Q: The target is the DUF4911 domain-containing protein from a Nitrospinota bacterium, and the binder is an antibody Fv, with prefixes H: and L: for its heavy and light chains and each chain numbered sequentially.
Target sequence: MSLAHKPASTRAQRILLRCAPSVIADVHAIVEACDNVAVVRTLDPEQSVVEIIATPDTFADALGLAQSLERILGAEILHPRPGAASGN
Starting binder, the first incumbent: VH: EVKLVESGGGLVQPGGSLKLSCAASGITLDDSLDSWVRQTPEKRLEWVAYIIMVVDFTYYPDTVKGRFTISRDNAKNSLYLQMSSLRSEDTAMYYCARDDFDDDDESDDQVWGAGTTVTVSS VL: DIQMTQSPSSLSASLGGKVTITCKASQDIGMLLAWYQHKPGKGPRLLIQYGTELAPDIPSRFTGSGSGRDYSFSISNLEPEDIAIYYCLQTAIARTFGGGTQLEIK

Predicted starting complex, target first:
Amino acid sequence: MSLAHKPASTRAQRILLRCAPSVIADVHAIVEACDNVAVVRTLDPEQSVVEIIATPDTFADALGLAQSLERILGAEILHPRPGAASGN
Amino acid sequence: EVKLVESGGGLVQPGGSLKLSCAASGITLDDSLDSWVRQTPEKRLEWVAYIIMVVDFTYYPDTVKGRFTISRDNAKNSLYLQMSSLRSEDTAMYYCARDDFDDDDESDDQVWGAGTTVTVSS
Amino acid sequence: DIQMTQSPSSLSASLGGKVTITCKASQDIGMLLAWYQHKPGKGPRLLIQYGTELAPDIPSRFTGSGSGRDYSFSISNLEPEDIAIYYCLQTAIARTFGGGTQLEIK
């Protein structure tokens, strides 16, 4: 039995993602398939904005997943946005 | 002390307009999720609007979409709900609320005002 | 559009007792469910979020459980200040409150 990760309210970190309405279900399915990384919800189906909720311990993985969703599904990360040019 | 105070409620005729205000003190509304929630006379609660300023995102349910507009004035540290084309079904106690949008600060207390009453009646 | 069916609409219990309120969602909401307390003259108060997590400063006699579509909320060791209306809130798709439960203590 796979248990969803339970983010603590004091430690939850959020990623906002915009995508086409036709892929909202795919975003949910992909995030939920990654056990214990994040929880996902749809803030508004008409605006097609999704929120990925992680803990500090899982945030880097959740952000990487969101970045993959940009490449795979054409999604756009609204938050957190990268600052000015970042160094490697 | 963090405090939210609603104002601007009152009696208005159907089809009329009203602007509610929510003044924050003891906290900046900068990176918050700010909301309006109403309780009807039948004791039902409805989340009627919220705004996430950092991404310029607003949400409305179908019951008020196109008639209500949430906005924020950072200089006045205030949240607003502009209501138009009011109907009797909009009669309710209106509450504002603030949530932390990002928990990096480890602040997690949800804050609510005590409400302002809107009555839409002939 | 997620519908929330909250039961019962009202209930009455004795001091020191225990009550349980349920919410059923029209679809799986993945533990994205909160419980609120509302008293006249005050704003709503968050008690539980993510199905089971107590909000800050909420006593452990408040508990939440459930998964999928079916969620429960319980108050044990009832106190007079628990007289209120209790609401579930789903946040999986937009935000929808349940119909509320008026708790009275006799």
All effects on binding here, like the structures themselves, are computed by a structure prediction model, not measured.
Might the L:tyrosine 50 to asparagine variant be expected to bind the target more poorly?

A: Yes, poorer binding is expected, so the start remains the incumbent. L:Tyr50, in CDR-L2, only grazes the target's Ala12, Arg14 and Ile53, and the asparagine only grazes Arg41. The modelled pose also shifts, and H:Asp104 loses its hydrogen bond to the target's Gln13. The small polar side chain probably offers too little here to repay that loss.

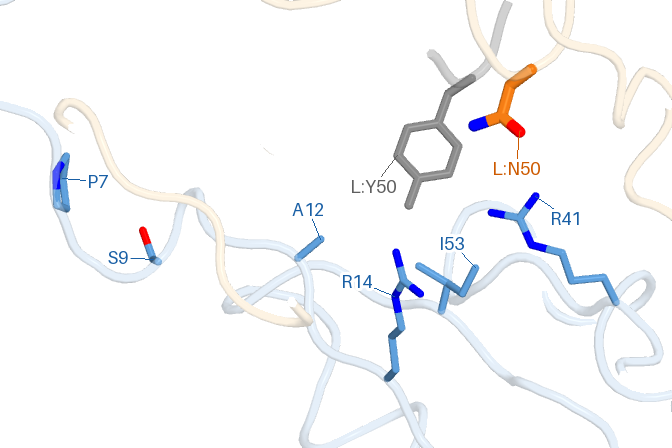
L:tyrosine 50 to asparagine, with the old side chain in gray, the new one in orange and target residues, including Arg14 and Arg41, in blue. Each close-up shows one of several predicted models, with close polar atoms joined by dashes; the discussion ignores those that don't recur across predictions.

Q: How would you characterise the impact of H:phenylalanine 101 to serine on the bound state?

A: The bound state is predicted to be stabilised, and this variant becomes the incumbent. In CDR-H3, H:Phe101 lies against the target's Arg14, Leu16 and His79, and its backbone hydrogen-bonds to Arg14. Serine keeps only the contact with Arg14. The pose shifts, though: the backbone of H:Asp31 now hydrogen-bonds to Arg14, its side chain reaches His79, and H:Tyr50 meets Leu43. Contacts from H:Val55 to His79, H:Asp104 to Gln13 and L:Leu32 to Arg41 are lost. A plausible reading is that the smaller residue lets the neighbouring loops settle closer.

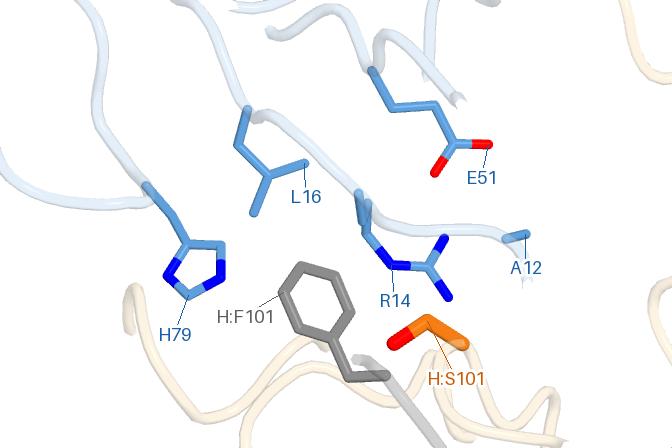
H:phenylalanine 101 to serine, shown with the target's Arg14, Leu16 and His79.

Q: Is binding better after H:aspartate 105 to phenylalanine together with L:tyrosine 50 to tryptophan, or not?

A: Not; it's predicted to be worse, and the incumbent stands. H:Asp105, in CDR-H3, sits loosely near the target's Lys6 and Arg11, while L:Tyr50 now rests on Val39. Neither replacement keeps a lasting contact. Phenylalanine also removes a negative charge near two basic residues, which may hurt, but the two mutations can't be separated.

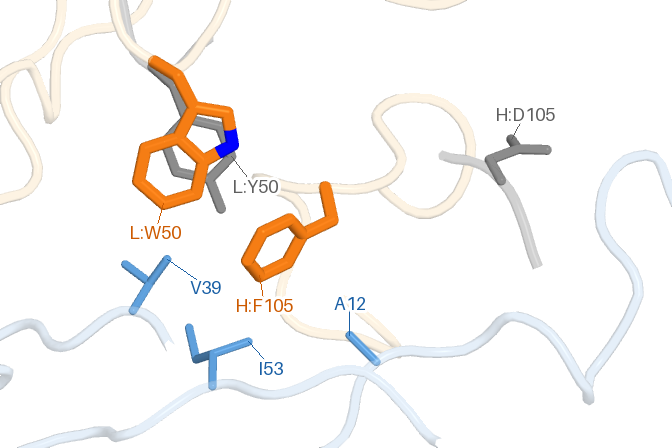
H:aspartate 105 to phenylalanine and L:tyrosine 50 to tryptophan, near the target's Ala12, Val39 and Ile53.

Q: Briefly: H:isoleucine 27 to leucine plus L:tyrosine 50 to asparagine, and binding?

A: Improves it, by prediction, and both mutations carry forward. H:Ile27, in CDR-H1, has no lasting target contact before or after. At L:50, contact with the target's Val39 gives way to a hydrogen bond to Arg41, a sensible partner for a polar side chain. The pose shifts, and L:Thr91 no longer rests on Arg41. The pair shares the credit. This same asparagine came out worse in the starting design, so its value seems to depend on the surrounding pose.

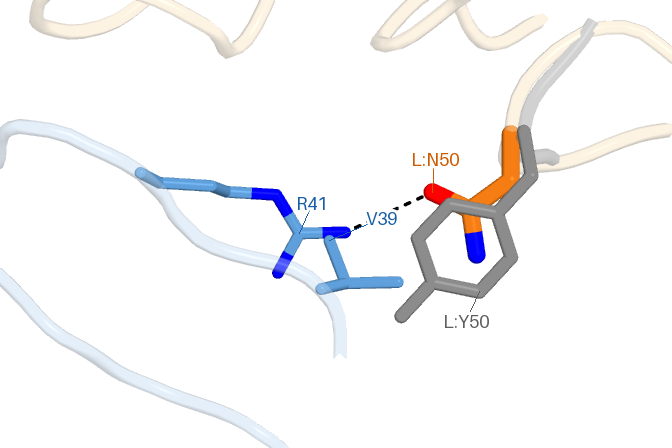
L:tyrosine 50 to asparagine, beside the target's Val39 and Arg41.

Q: In a hypothetical where the incumbent acquires H:aspartate 102 to threonine, which direction would binding move?

A: Probably nowhere; it is predicted to stay about flat, and the incumbent is unchanged. H:Asp102, in CDR-H3, forms a salt bridge with the target's Lys6. Threonine gives that up and rests on Arg11 instead. Losing the charge pair costs little overall, perhaps because the new contact compensates.

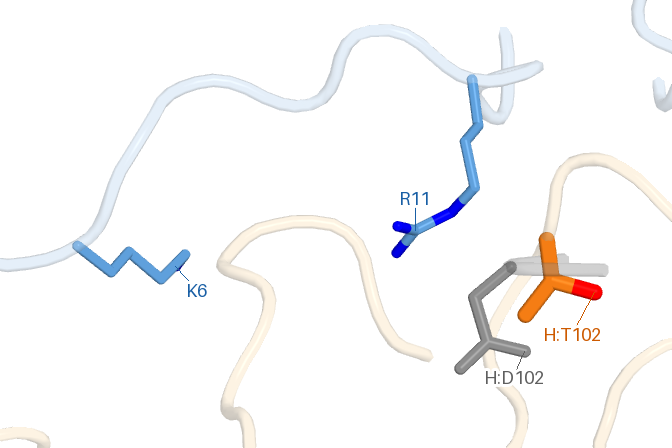
H:aspartate 102 to threonine, with the target's Lys6 and Arg11.

Q: In what direction, if any, would H:phenylalanine 57 to glutamine with H:aspartate 102 to glutamate move binding to the target?

A: Downward, and by a large margin in the prediction, so neither is kept. H:Phe57, in CDR-H2, covers the target's Leu43, Asp44, Gln47 and Val49. Glutamine hydrogen-bonds to Asp44 but otherwise touches only Val49, and the backbone of neighbouring H:Thr58 loses its hydrogen bond to Gln47. Glutamate 102 swaps the Lys6 salt bridge for one with Arg11. The lost nonpolar cover at 57 looks the likelier cause, though the pair was tested only together.

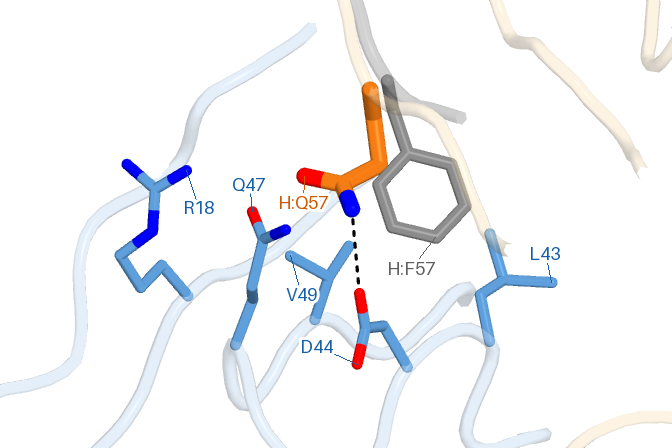
H:phenylalanine 57 to glutamine, with the target's Leu43, Asp44, Gln47 and Val49.

Q: Might the H:valine 54 to tyrosine variant be expected to bind the target more poorly?

A: Yes, much poorer binding is expected, and the incumbent holds. H:Val54, in CDR-H2, rests on the target's His79, and so does the tyrosine. The listed contacts therefore don't explain the drop; the added bulk may simply be hard to accommodate.

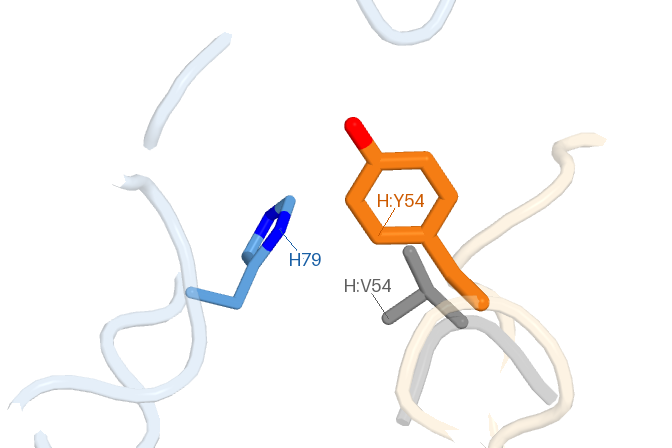
H:valine 54 to tyrosine, against the target's His79.

Q: How would you characterise the impact of L:threonine 91 to glutamate on the bound state?

A: It is predicted to be destabilised, so threonine stays. L:Thr91, in CDR-L3, hydrogen-bonds to the target's Arg41. Glutamate forms a salt bridge with that arginine and lies against it, which looks like a gain on paper. The contacts don't account for the result, a reminder that a matched charge is no guarantee.

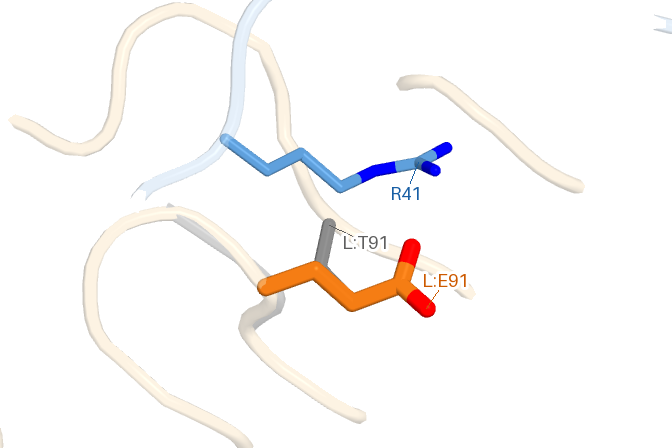
L:threonine 91 to glutamate, facing the target's Arg41.

Q: Is binding better after H:leucine 29 to phenylalanine together with H:aspartate 102 to arginine, or not?

A: Better, yes, in the prediction, and both mutations join the incumbent. H:Leu29, in CDR-H1, rests on the target's Arg11, as does the phenylalanine, whose aromatic ring can suit a cationic partner. At H:102 the salt bridge with Lys6 is replaced by a backbone-to-backbone hydrogen bond with Ala12. Arginine's own charge has no evident partner, and the two contributions can't be told apart.

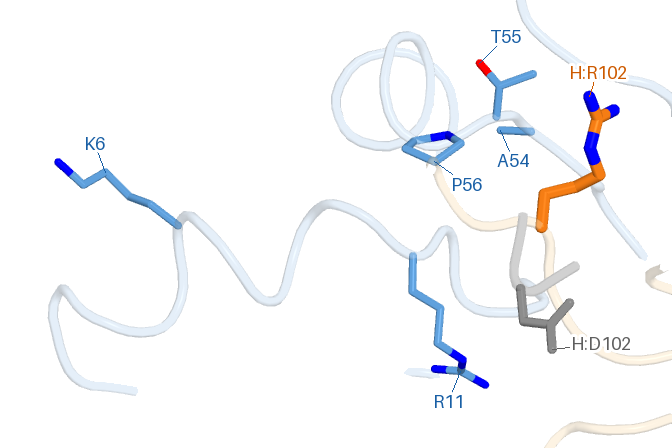
H:aspartate 102 to arginine, with target residues including Lys6, Arg11 and Pro56.

Q: Briefly: H:valine 54 to serine, and binding?

A: Impairs it, by prediction, and valine is retained. Serine loses the contact with the target's His79. The pose shifts: H:Ile52 gains Arg14 and Leu43, and H:Val55 gains His79, but H:Asp31 loses its contacts with Arg14 and His79, including its side chain's hydrogen bond to the backbone of Arg14. Serine is probably too small and polar to replace valine's nonpolar surface.

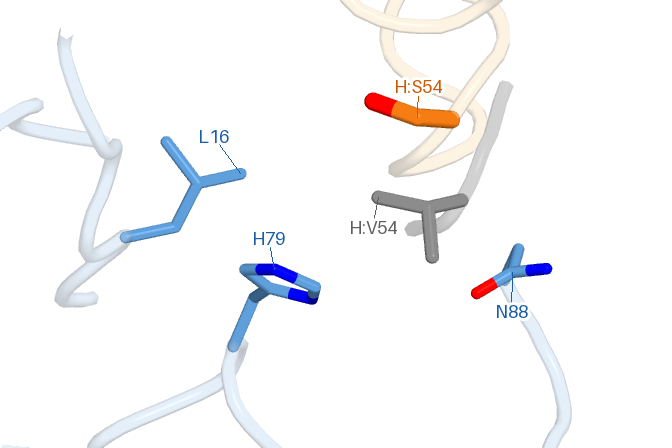
H:valine 54 to serine, near the target's Leu16, His79 and Asn88.

Q: In a hypothetical where the incumbent acquires H:phenylalanine 57 to leucine and H:aspartate 104 to leucine, which direction would binding move?

A: Downward, most likely, and the incumbent stays. Leucine 57 still covers the target's Leu43 and Val49 but loses Asp44 and Gln47, and the backbone of H:Thr58 again loses Gln47. H:Asp104, in CDR-H3, has a backbone-to-backbone hydrogen bond with Thr10 and touches Thr10 and Pro56; its leucine touches only Thr55. H:Ser101 and H:Asp103 also lose contacts with Arg11, outweighing small light-chain gains at Arg41 and Thr42. Leucine's smaller, non-aromatic side chain may cover less at 57, but the blame is shared.

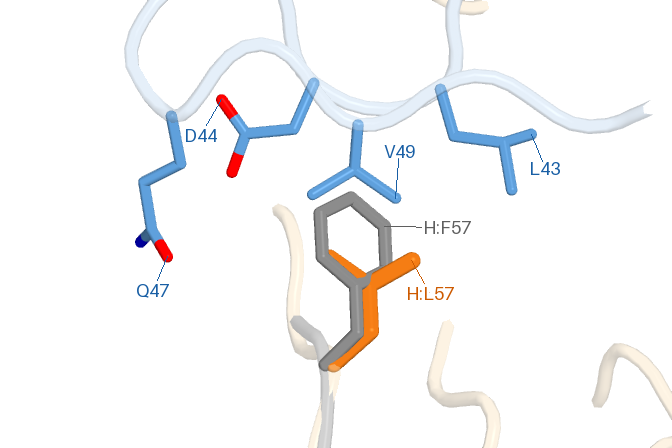
H:phenylalanine 57 to leucine, with the target's Leu43, Asp44, Gln47 and Val49.

Q: In what direction, if any, would H:phenylalanine 57 to leucine with L:asparagine 50 to valine move binding to the target?

A: Downward, by a large predicted margin; neither is kept. Leucine 57 loses the target's Gln47, as does the backbone of H:Thr58. Valine 50 trades the hydrogen bond to Arg41 for contact with Val39. Elsewhere, H:Asp31 loses its salt bridge with Arg11, and H:Ser101 its hydrogen bond there. A nonpolar side chain cannot replace asparagine's polar link to Arg41, though the shares of the two mutations remain unknown.

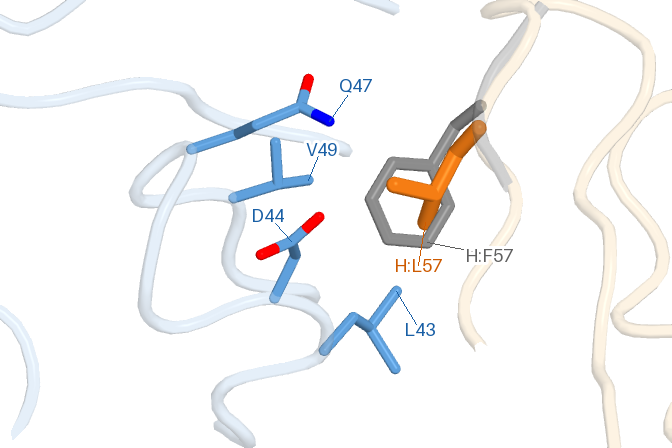
H:phenylalanine 57 to leucine, tested alongside L:asparagine 50 to valine, near the target's Leu43, Asp44, Gln47 and Val49.

Q: Might the variant with H:threonine 58 to asparagine and H:serine 101 to tryptophan be expected to bind the target more poorly?

A: Yes, much more poorly, so the incumbent holds. Position 58, in CDR-H2, keeps its backbone hydrogen bond to the target's Gln47. H:Ser101 gives up its contacts with Arg11, Ala12 and Gln13, while tryptophan gains Arg14, Leu16, Glu51 and His79. The pose shifts, and H:Phe29 and H:Asp31 lose Arg11. The large ring probably displaces this loop arrangement, though the mutations came as a pair.

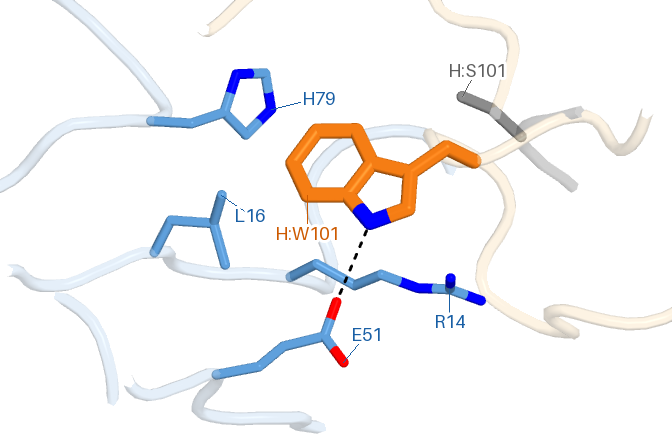
H:serine 101 to tryptophan, with the target's Arg14, Leu16, Glu51 and His79.

Q: How would you characterise the impact of H:aspartate 100 to lysine on the bound state?

A: It is predicted to be strongly destabilised, and aspartate stays. This CDR-H3 residue only skims the target's Arg14 before and after. Yet H:Phe29 loses Arg11, and H:Asp31 loses both its salt bridge with Arg11 and its side chain's hydrogen bond to the backbone of Arg14. Putting a positive charge beside these arginines likely brings repulsion.

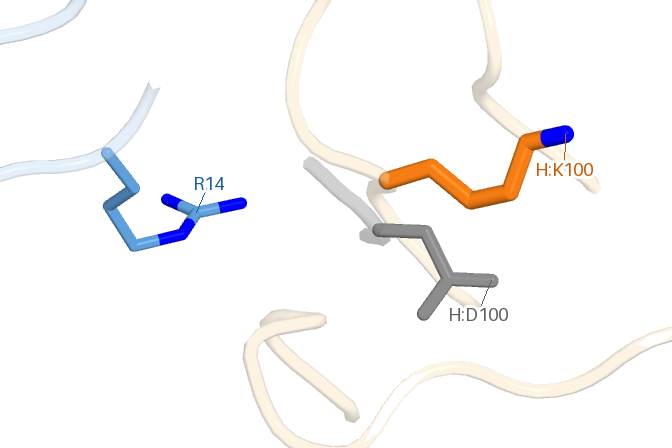
H:aspartate 100 to lysine, beside the target's Arg14.

Q: Is binding better after H:aspartate 30 to valine together with H:serine 32 to arginine, or not?

A: Not; it's predicted to be far worse, and the incumbent stands. In CDR-H1, position 30 has no lasting target contact either way, and position 32 only skims Arg14. The pose shifts, and H:Asp31 between them loses its salt bridge with Arg11 and its side chain's contacts with Arg14. Together the mutations remove a negative charge and add a positive one near basic residues, a likely but unseparated cause.

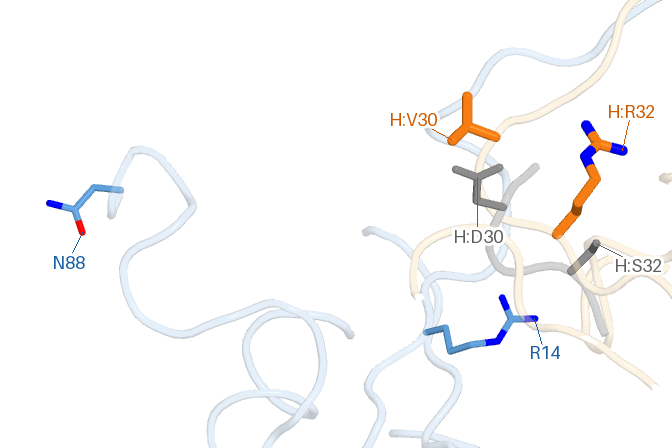
H:aspartate 30 to valine and H:serine 32 to arginine, near the target's Arg14 and Asn88.

Q: Briefly: H:arginine 102 to tryptophan, and binding?

A: Impairs it severely, by prediction, so arginine stays. The backbone pairing with the target's Ala12 disappears. Tryptophan gains Arg14, Leu16, Glu51 and His79, but the pose shifts, and H:Phe29 and H:Asp31 lose Arg11. As a guess, so large a ring forces the loop out of its favoured arrangement.

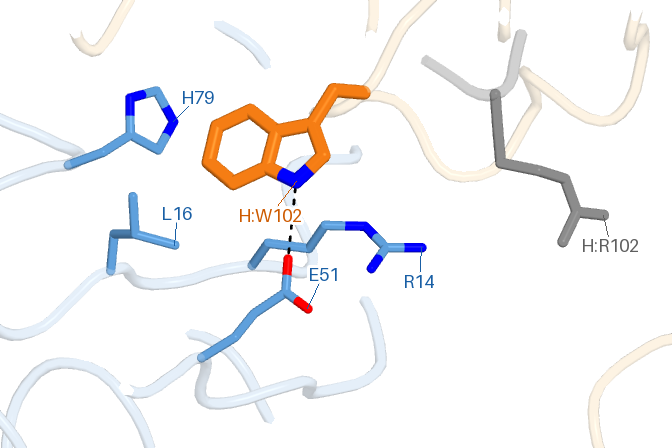
H:arginine 102 to tryptophan, with the target's Arg14, Leu16, Glu51 and His79.

Q: In a hypothetical where the incumbent acquires L:threonine 91 to isoleucine, which direction would binding move?

A: Downward, most likely, and far. Isoleucine touches the target's Arg41 but cannot hydrogen-bond to it through its side chain. H:Asp31 also loses its side chain's contacts with Arg14, and H:Ser101 its hydrogen bond to Arg11. The missing polar link is a reasonable partial explanation.

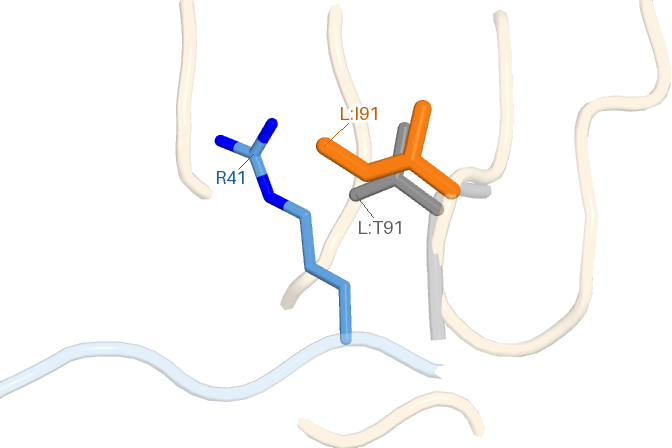
L:threonine 91 to isoleucine, against the target's Arg41.

Q: Which design is the overall best, and what separates it from the start?

A: It is the incumbent formed when H:leucine 29 to phenylalanine and H:aspartate 102 to arginine were added. It also carries H:phenylalanine 101 to serine, H:isoleucine 27 to leucine and L:tyrosine 50 to asparagine, and is predicted to bind far better than the start.
Final binder: VH: EVKLVESGGGLVQPGGSLKLSCAASGLTFDDSLDSWVRQTPEKRLEWVAYIIMVVDFTYYPDTVKGRFTISRDNAKNSLYLQMSSLRSEDTAMYYCARDDSRDDDESDDQVWGAGTTVTVSS VL: DIQMTQSPSSLSASLGGKVTITCKASQDIGMLLAWYQHKPGKGPRLLIQNGTELAPDIPSRFTGSGSGRDYSFSISNLEPEDIAIYYCLQTAIARTFGGGTQLEIK

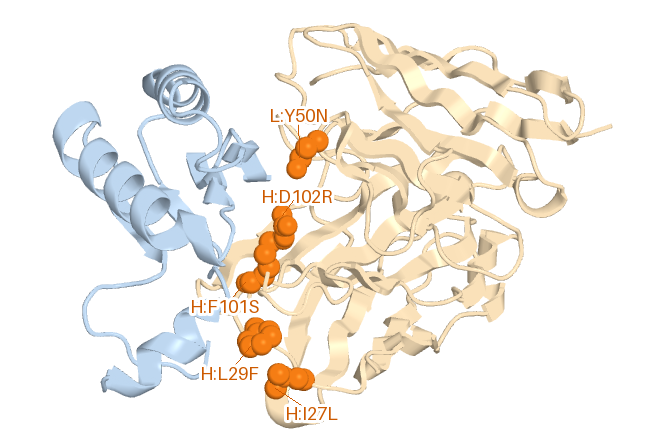
The whole final complex, with the target pale blue, the binder pale orange and the side chains that differ from the start as orange spheres.

Q: What does this target want from a binder?

A: The predictions favor three zones. Against the target's Leu43, Asp44, Gln47 and Val49, they favor a broad aromatic at H:57; glutamine and leucine there always appeared in losing pairs. Close by, H:54 wants a compact nonpolar side chain for His79, since both serine and tyrosine fall short.

Around the basic residues Arg11 and Arg14, the model favors acidic H:Asp31 and a small, polar H:Ser101. Avoid lysine at H:100, and be wary of tryptophan at H:101 or H:102. At H:102, arginine appears in the best design, but its own share is unproven, and aspartate and threonine come out about equal.

At Arg41, small polar side chains suit best: L:Thr91 beats both glutamate and isoleucine, and L:Asn50 works in the final setting, though not in the original one. The broader lesson is to judge a mutation by the whole predicted pose: several variants gain attractive local contacts and still lose.